# Substitutions at the interface between a minibinder and NusB

The target was the transcription antitermination protein NusB from Robiginitomaculum sp.

Target sequence: MNSAAQNHAKQHAIERRTARLRAVQALFQMDIGGMGARRVIEEFKENRLEGVDDTGAEGVADIALFEKLVRGVVEHQTAIDKAISAHLAKNWRLDRLDATVRGILRAASFEILQAPGTPTKVILDEYTDITGDFFSGPERGFVNAALDALARDERKDVLNA

Starting binder sequence: MSEELRRFLEQVEEILRRNGFDSDPKQAKRKRELVEEAAAGVERGELYAEVFTRIIRNYRLNR

Every structure and binding outcome described here came from prediction, and none from measurement.

## Helix 3 near target D133

Trial 1. With R57E in the binder, the complex was predicted to form less readily. R57, on helix 3, had only grazed target L21 and D133, and the glutamate made no lasting contact. Although binder R7 gained a salt bridge to target D31, the starting design remained the current lead. Reversing a charge near the acidic D133 may have been unfavorable.

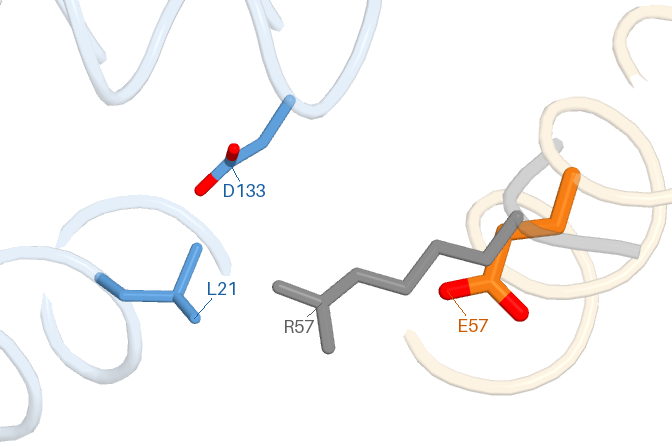
R57E is shown with target L21 and D133, with the old side chain in gray, the new one in orange and target residues in blue. These views use one predicted model apiece and draw its polar contacts as dashes; only those that persist from model to model count as bonds in the text.

## The surface around target F28, Q29 and I32

Trial 2. The combination R7G, Q11E and Y48N was flagged as probably far looser than the current lead. On helix 1, R7 and Q11 had hydrogen-bonded to the backbone of target D31 and A99, respectively, while Y48 on helix 3 had rested against target Q29, I32 and G33. The variant could not be placed reliably, and the three effects could not be separated.

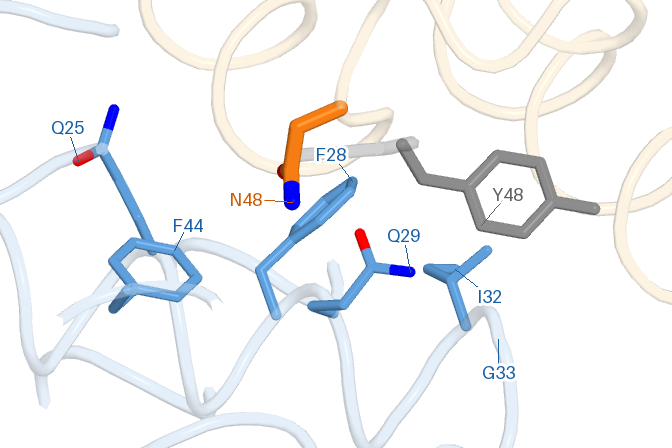
Y48N is overlaid on the earlier design's pose, with target Q25, F28, Q29, I32, G33 and F44.

Trial 3. Under F8W, the modelled interface became much weaker. F8, on helix 1, had nestled against the hydrophobic target residues F28 and I32. No dependable binding mode emerged with tryptophan, suggesting that its larger ring did not fit this space.

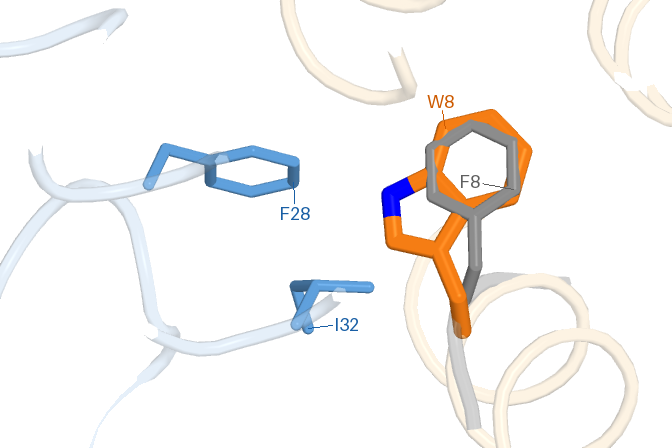
F8W is overlaid on the earlier design's pose, with target F28 and I32.

Trial 4. When the binder carried L47H, the complex was predicted to form far less readily. L47, in the loop before helix 3, had lain against target Q29, F44 and R48. The variant's position on the target was uncertain. A flat, polar imidazole was probably a poor replacement for leucine's branched hydrocarbon.

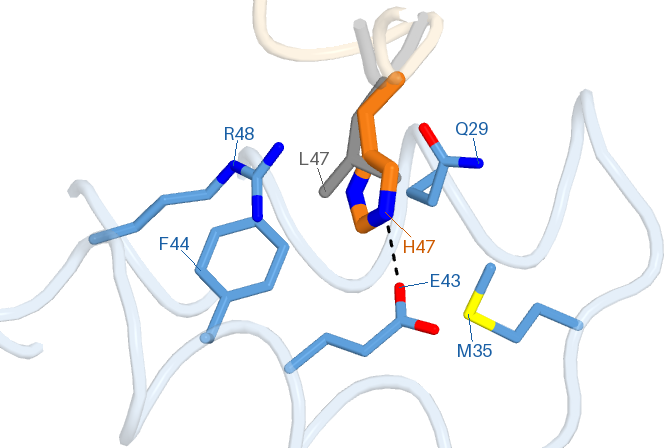
L47H is shown with target Q29, M35, E43, F44 and R48.

Trial 5. R7Y, F8Y and R60K together were predicted to bind far more loosely than the current lead. Y7 leaned on target I32 in place of the hydrogen bond to D31, and Y8 still met target F28 and I32. On helix 3, K60 kept the hydrogen bond to the target G132 backbone but lost contact with D133. Binder L47 also reached target E43. These modest changes did not account for so large a decline.

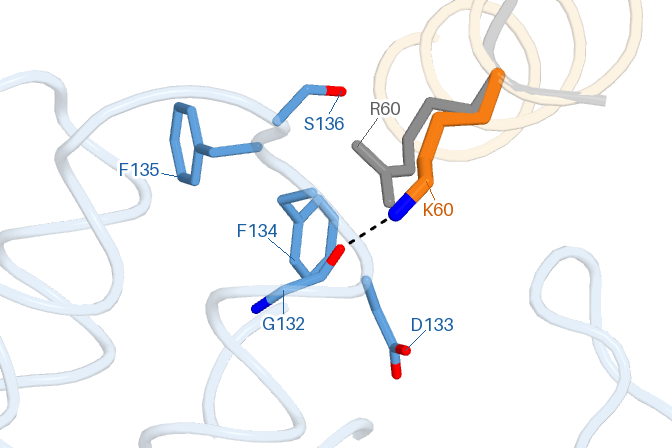
R60K is shown with target G132, D133, F134, F135 and S136.

## The acidic pair D98 and E139 and the target's F134 region

Trial 6. Under E4S and R18K, both on helix 1, the predicted interface became neither stronger nor weaker. S4 traded contact with target G33 for a hydrogen bond to the I32 backbone. K18 preserved arginine's salt bridges to target D98 and E139, suggesting that either positive side chain could serve. The pair was not carried forward.

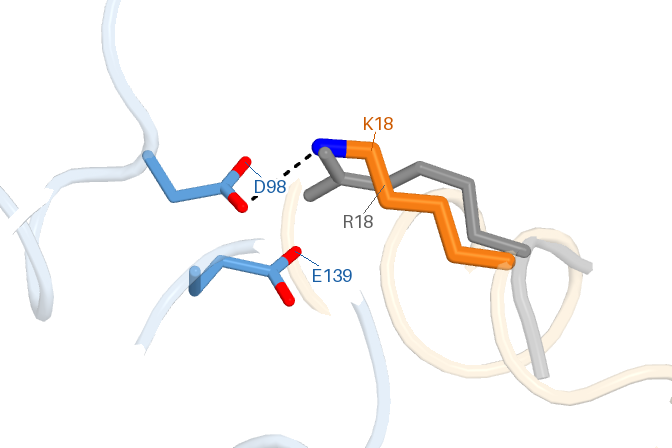
R18K is shown with target D98 and E139.

Trial 7. With I15L, N19Q and F52L, the complex was expected to form less readily. On helix 1, L15 touched target F134 as well as F135, but the longer Q19 lost the hydrogen bond to target S136. On helix 3, L52 reached only target F28, whereas phenylalanine had spanned F28 and F134. The binder also shifted on the target, and no one substitution could be held responsible.

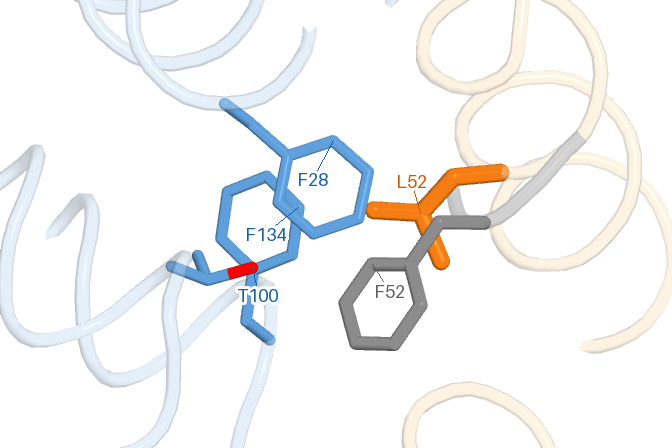
F52L is shown with target F28, T100 and F134.

## The start of helix 3 and target Q25 and R48

Trial 8. E4D, F8W and A49E were flagged as a probably much looser combination than the current lead. E4 had touched target G33, and A49 on helix 3 had sat against target Q25, with its backbone hydrogen-bonded to Q29. No reliable complex was obtained. Because F8W alone had done likewise, little could be learned about the other two.

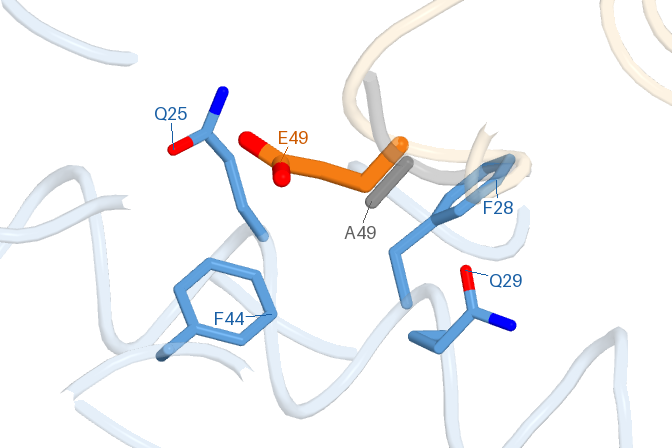
A49E is overlaid on the earlier design's pose, with target Q25, F28, Q29 and F44.

Trial 9. Under R18L, E50G and R60L, the computed interface became far weaker, with no well-defined placement. The substitutions removed the side chains that had formed salt bridges from R18 to target D98 and E139, and from E50 on helix 3 to target R48. They also removed the R60 group bonded to the target G132 backbone. The combined loss of these polar anchors was a plausible cause.

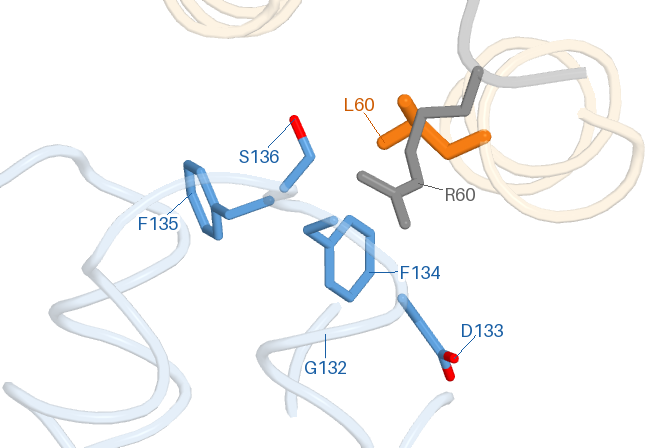
R60L is shown with target G132, D133, F134, F135 and S136.

Trial 10. When the binder underwent R7A, E50Y and F52Q, the complex was predicted to form less readily. A7 only brushed target I32, and Y50 gave up the salt bridge to target R48 to lie against F44 and N47. Q52 kept target F28 and hydrogen-bonded to T100, but left F134. Binder N19 gained a bond to the target S136 backbone, while binder R18 lost its bridge to D98. The new contacts apparently did not compensate.

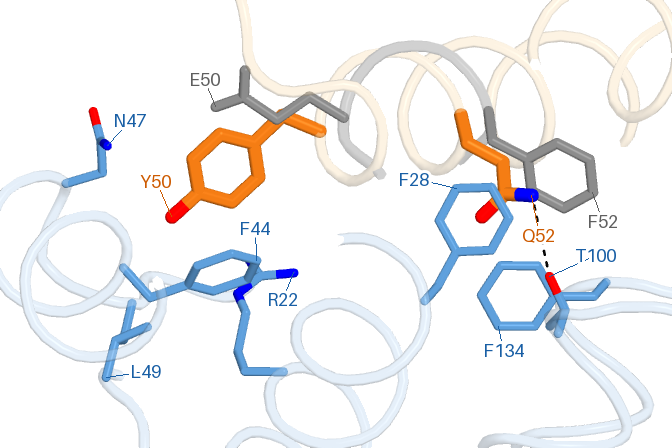
E50Y and F52Q are shown with target R22, F28, F44, N47, L49, T100 and F134.

Trial 11. L47S with A49G was judged probably far looser than the current lead, and its binding mode was unresolved. Serine removed most of the hydrocarbon facing target Q29, F44 and R48. Glycine removed the methyl group against target Q25 and may also have made the start of helix 3 more flexible.

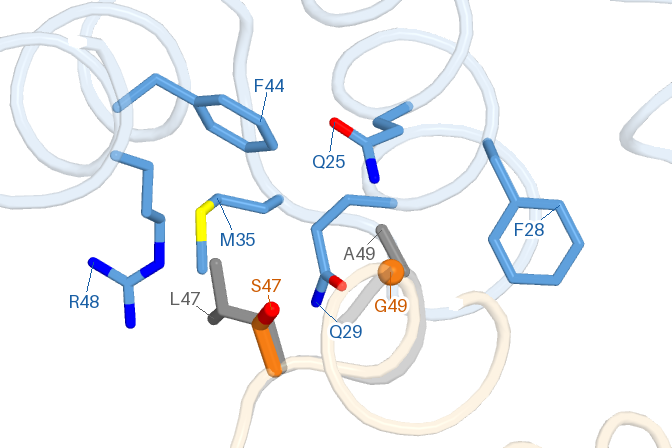
L47S and A49G are overlaid on the earlier design's pose, with target Q25, F28, Q29, M35, F44 and R48.

Trial 12. Under A49E, E50R and F52W, the interface was predicted to weaken greatly, and the binder had no dependable position. Larger side chains replaced those fitted against target Q25 and against F28 and F134, and a positive charge replaced the partner of target R48. Crowding, repulsion or both could have contributed.

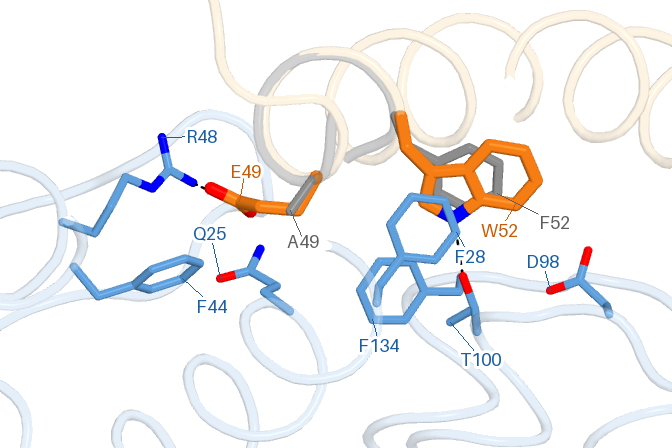
A49E and F52W are shown with target Q25, F28, F44, R48, D98, T100 and F134.

Trial 13. With R18K, L34A and E50D, the complex was predicted to form more readily, and this variant became the current lead. K18 retained the salt bridges to target D98 and E139, and the shorter D50 retained the one to target R48. Position 34, on helix 2, made no persistent target contact before or after. Binder E14 now lay near the like-charged target D98. The contacts did not explain the gain.

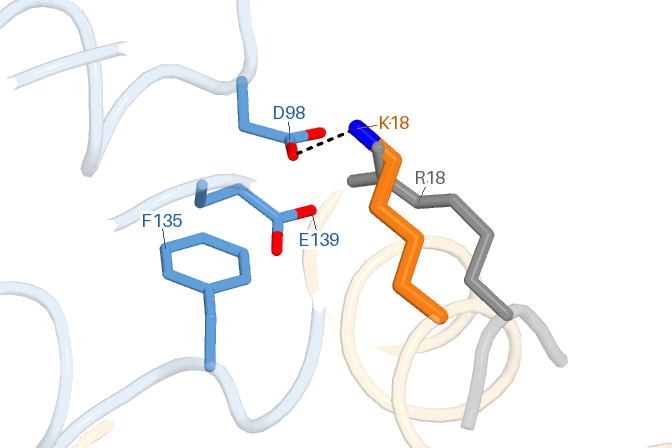
R18K is shown with target D98, F135 and E139.

Trial 14. A49R was flagged as probably much looser than the current lead. Alanine had fitted closely against target Q25, with its backbone bonded to Q29, and the arginine variant could not be positioned with confidence. This single substitution suggested little room for a long side chain, consistent with both variants containing A49E.

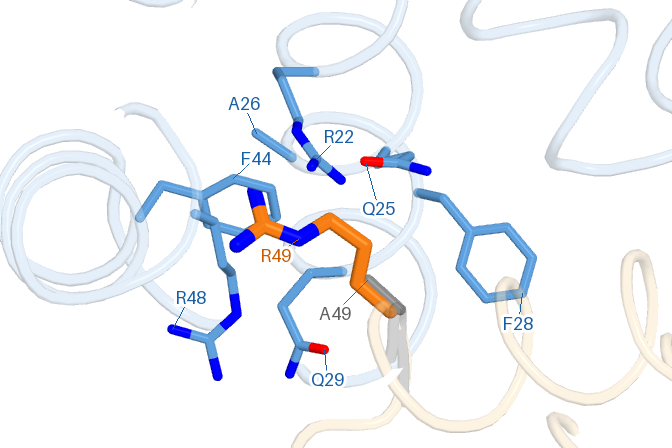
A49R is overlaid on the earlier design's pose, with target R22, Q25, A26, F28, Q29, F44 and R48.

## The middle of helix 1 and target D98 and F135

Trial 15. Under Q11E and E14S, the modelled interface became stronger, and both were carried into the current lead. E11 kept glutamine's contacts with target F28, I32 and A99, including the bond to the A99 backbone, and also touched the like-charged D98. S14 replaced a potential repulsion from target D98 with a hydrogen bond. Binder R7 exchanged a bond to the target I32 backbone for packing against that residue, and binder K18 lost its bridge to target E139. Relief at position 14 may have helped, but neither substitution was tested alone.

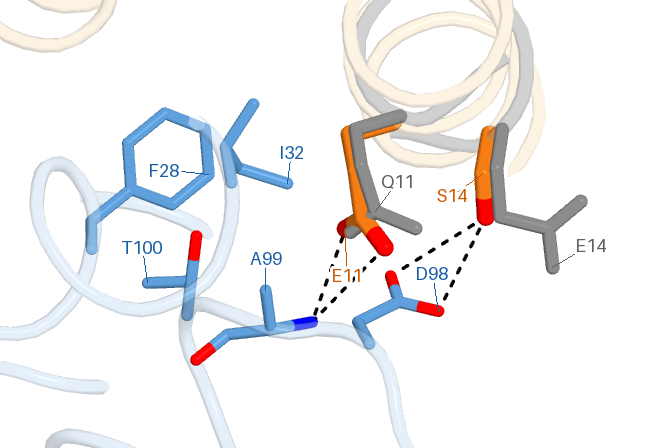
Q11E and E14S are shown with target F28, I32, D98, A99 and T100.

Trial 16. When the binder carried I15A, the complex was expected to form more readily, and the substitution joined the current lead. Isoleucine had touched target F134 and F135, whereas alanine touched only F135. However, binder K18, N19 and L47 gained contacts with target E139, F135 and E43, respectively. The smaller side chain may have let helix 1 settle closer.

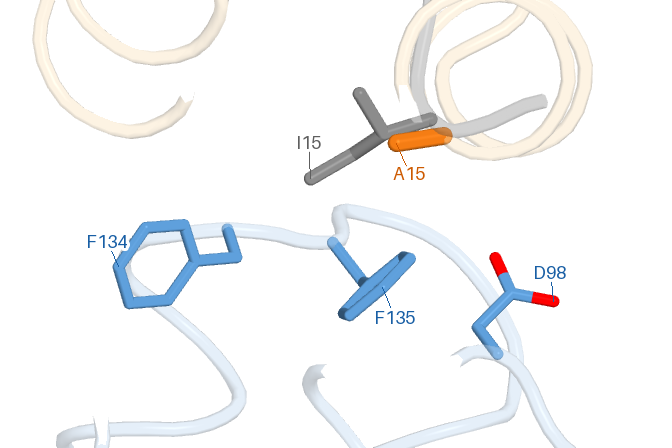
I15A is shown with target D98, F134 and F135.

## Side chains facing target Q29 and I32

Trial 17. Y48A was predicted to bind far more loosely than the current lead. Alanine kept the backbone hydrogen bond to target Q29 but lost the ring's packing against F28, Q29, I32 and G33. Binder L47 picked up target F44, while binder K18 and R60 lost contact with target E139 and F134, respectively. The tyrosine side chain therefore appeared to be a major anchor, in keeping with the variant containing Y48N.

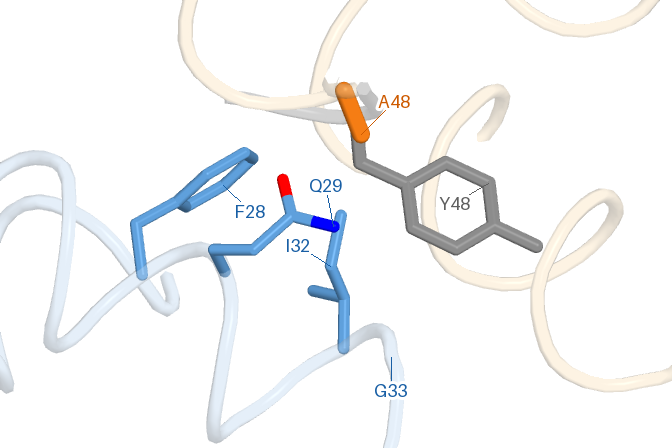
Y48A is shown with target F28, Q29, I32 and G33.

Trial 18. Under E11L and L47A, the computed interface became much weaker. L11 still met target F28 and I32 but lost D98 and A99, including the hydrogen bond. A47 scarcely reached target Q29 and R48 and no longer touched E43. Binder R7, K18 and N19 also lost their packing against target I32, E139 and F135, respectively. Either substitution could have been costly.

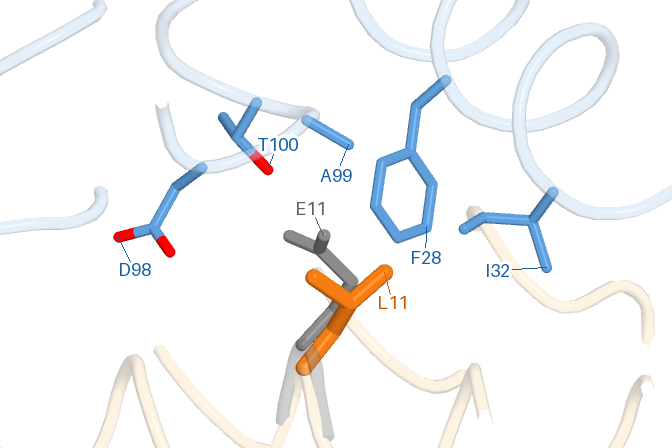
E11L is shown with target F28, I32, D98, A99 and T100.

## What the predictions favored

The best design was that of trial 16, carrying Q11E, E14S, I15A, R18K, L34A and E50D. Its interface was modelled with confidence, and it was predicted to bind far better than the starting design.

Final binder sequence: MSEELRRFLEEVESALRKNGFDSDPKQAKRKREAVEEAAAGVERGELYADVFTRIIRNYRLNR

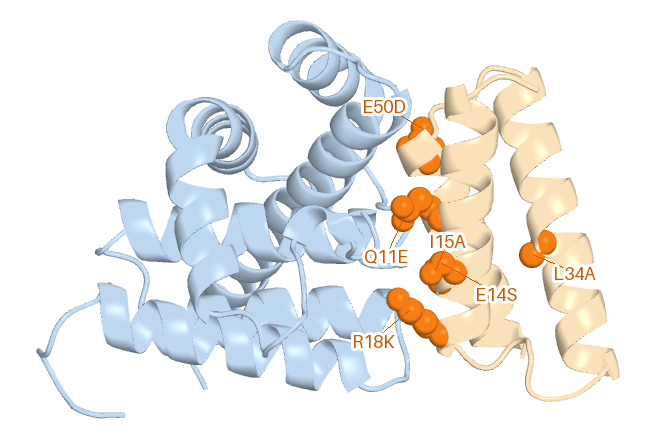
The whole final complex is shown with the target in pale blue, the binder in pale orange and side chains that differ from the start as orange spheres.

The predictions favored a closely fitted hydrophobic center on target F28, Q29, I32 and F134, supplied by binder F8, L47, Y48 and F52. Single substitutions supported phenylalanine at 8, leucine at 47 and tyrosine at 48, whereas F52 was varied only in combinations. Alanine suited binder position 49 against target Q25 and position 15 against target F135.

Around this center, the favored designs had a positive side chain at binder position 18 for target D98 and an acidic one at 50 for target R48. They also had hydrogen-bonding side chains at 11, 14 and 19, facing target A99, D98 and S136, and arginines at 7, 57 and 60, reaching target D31, T55 and G132. Most of these polar preferences rested on combined substitutions and were less certain.

The predictions argued against enlarging binder positions 8 or 49, shrinking Y48, making position 47 polar, placing an acid at 57, or removing several polar anchors at once.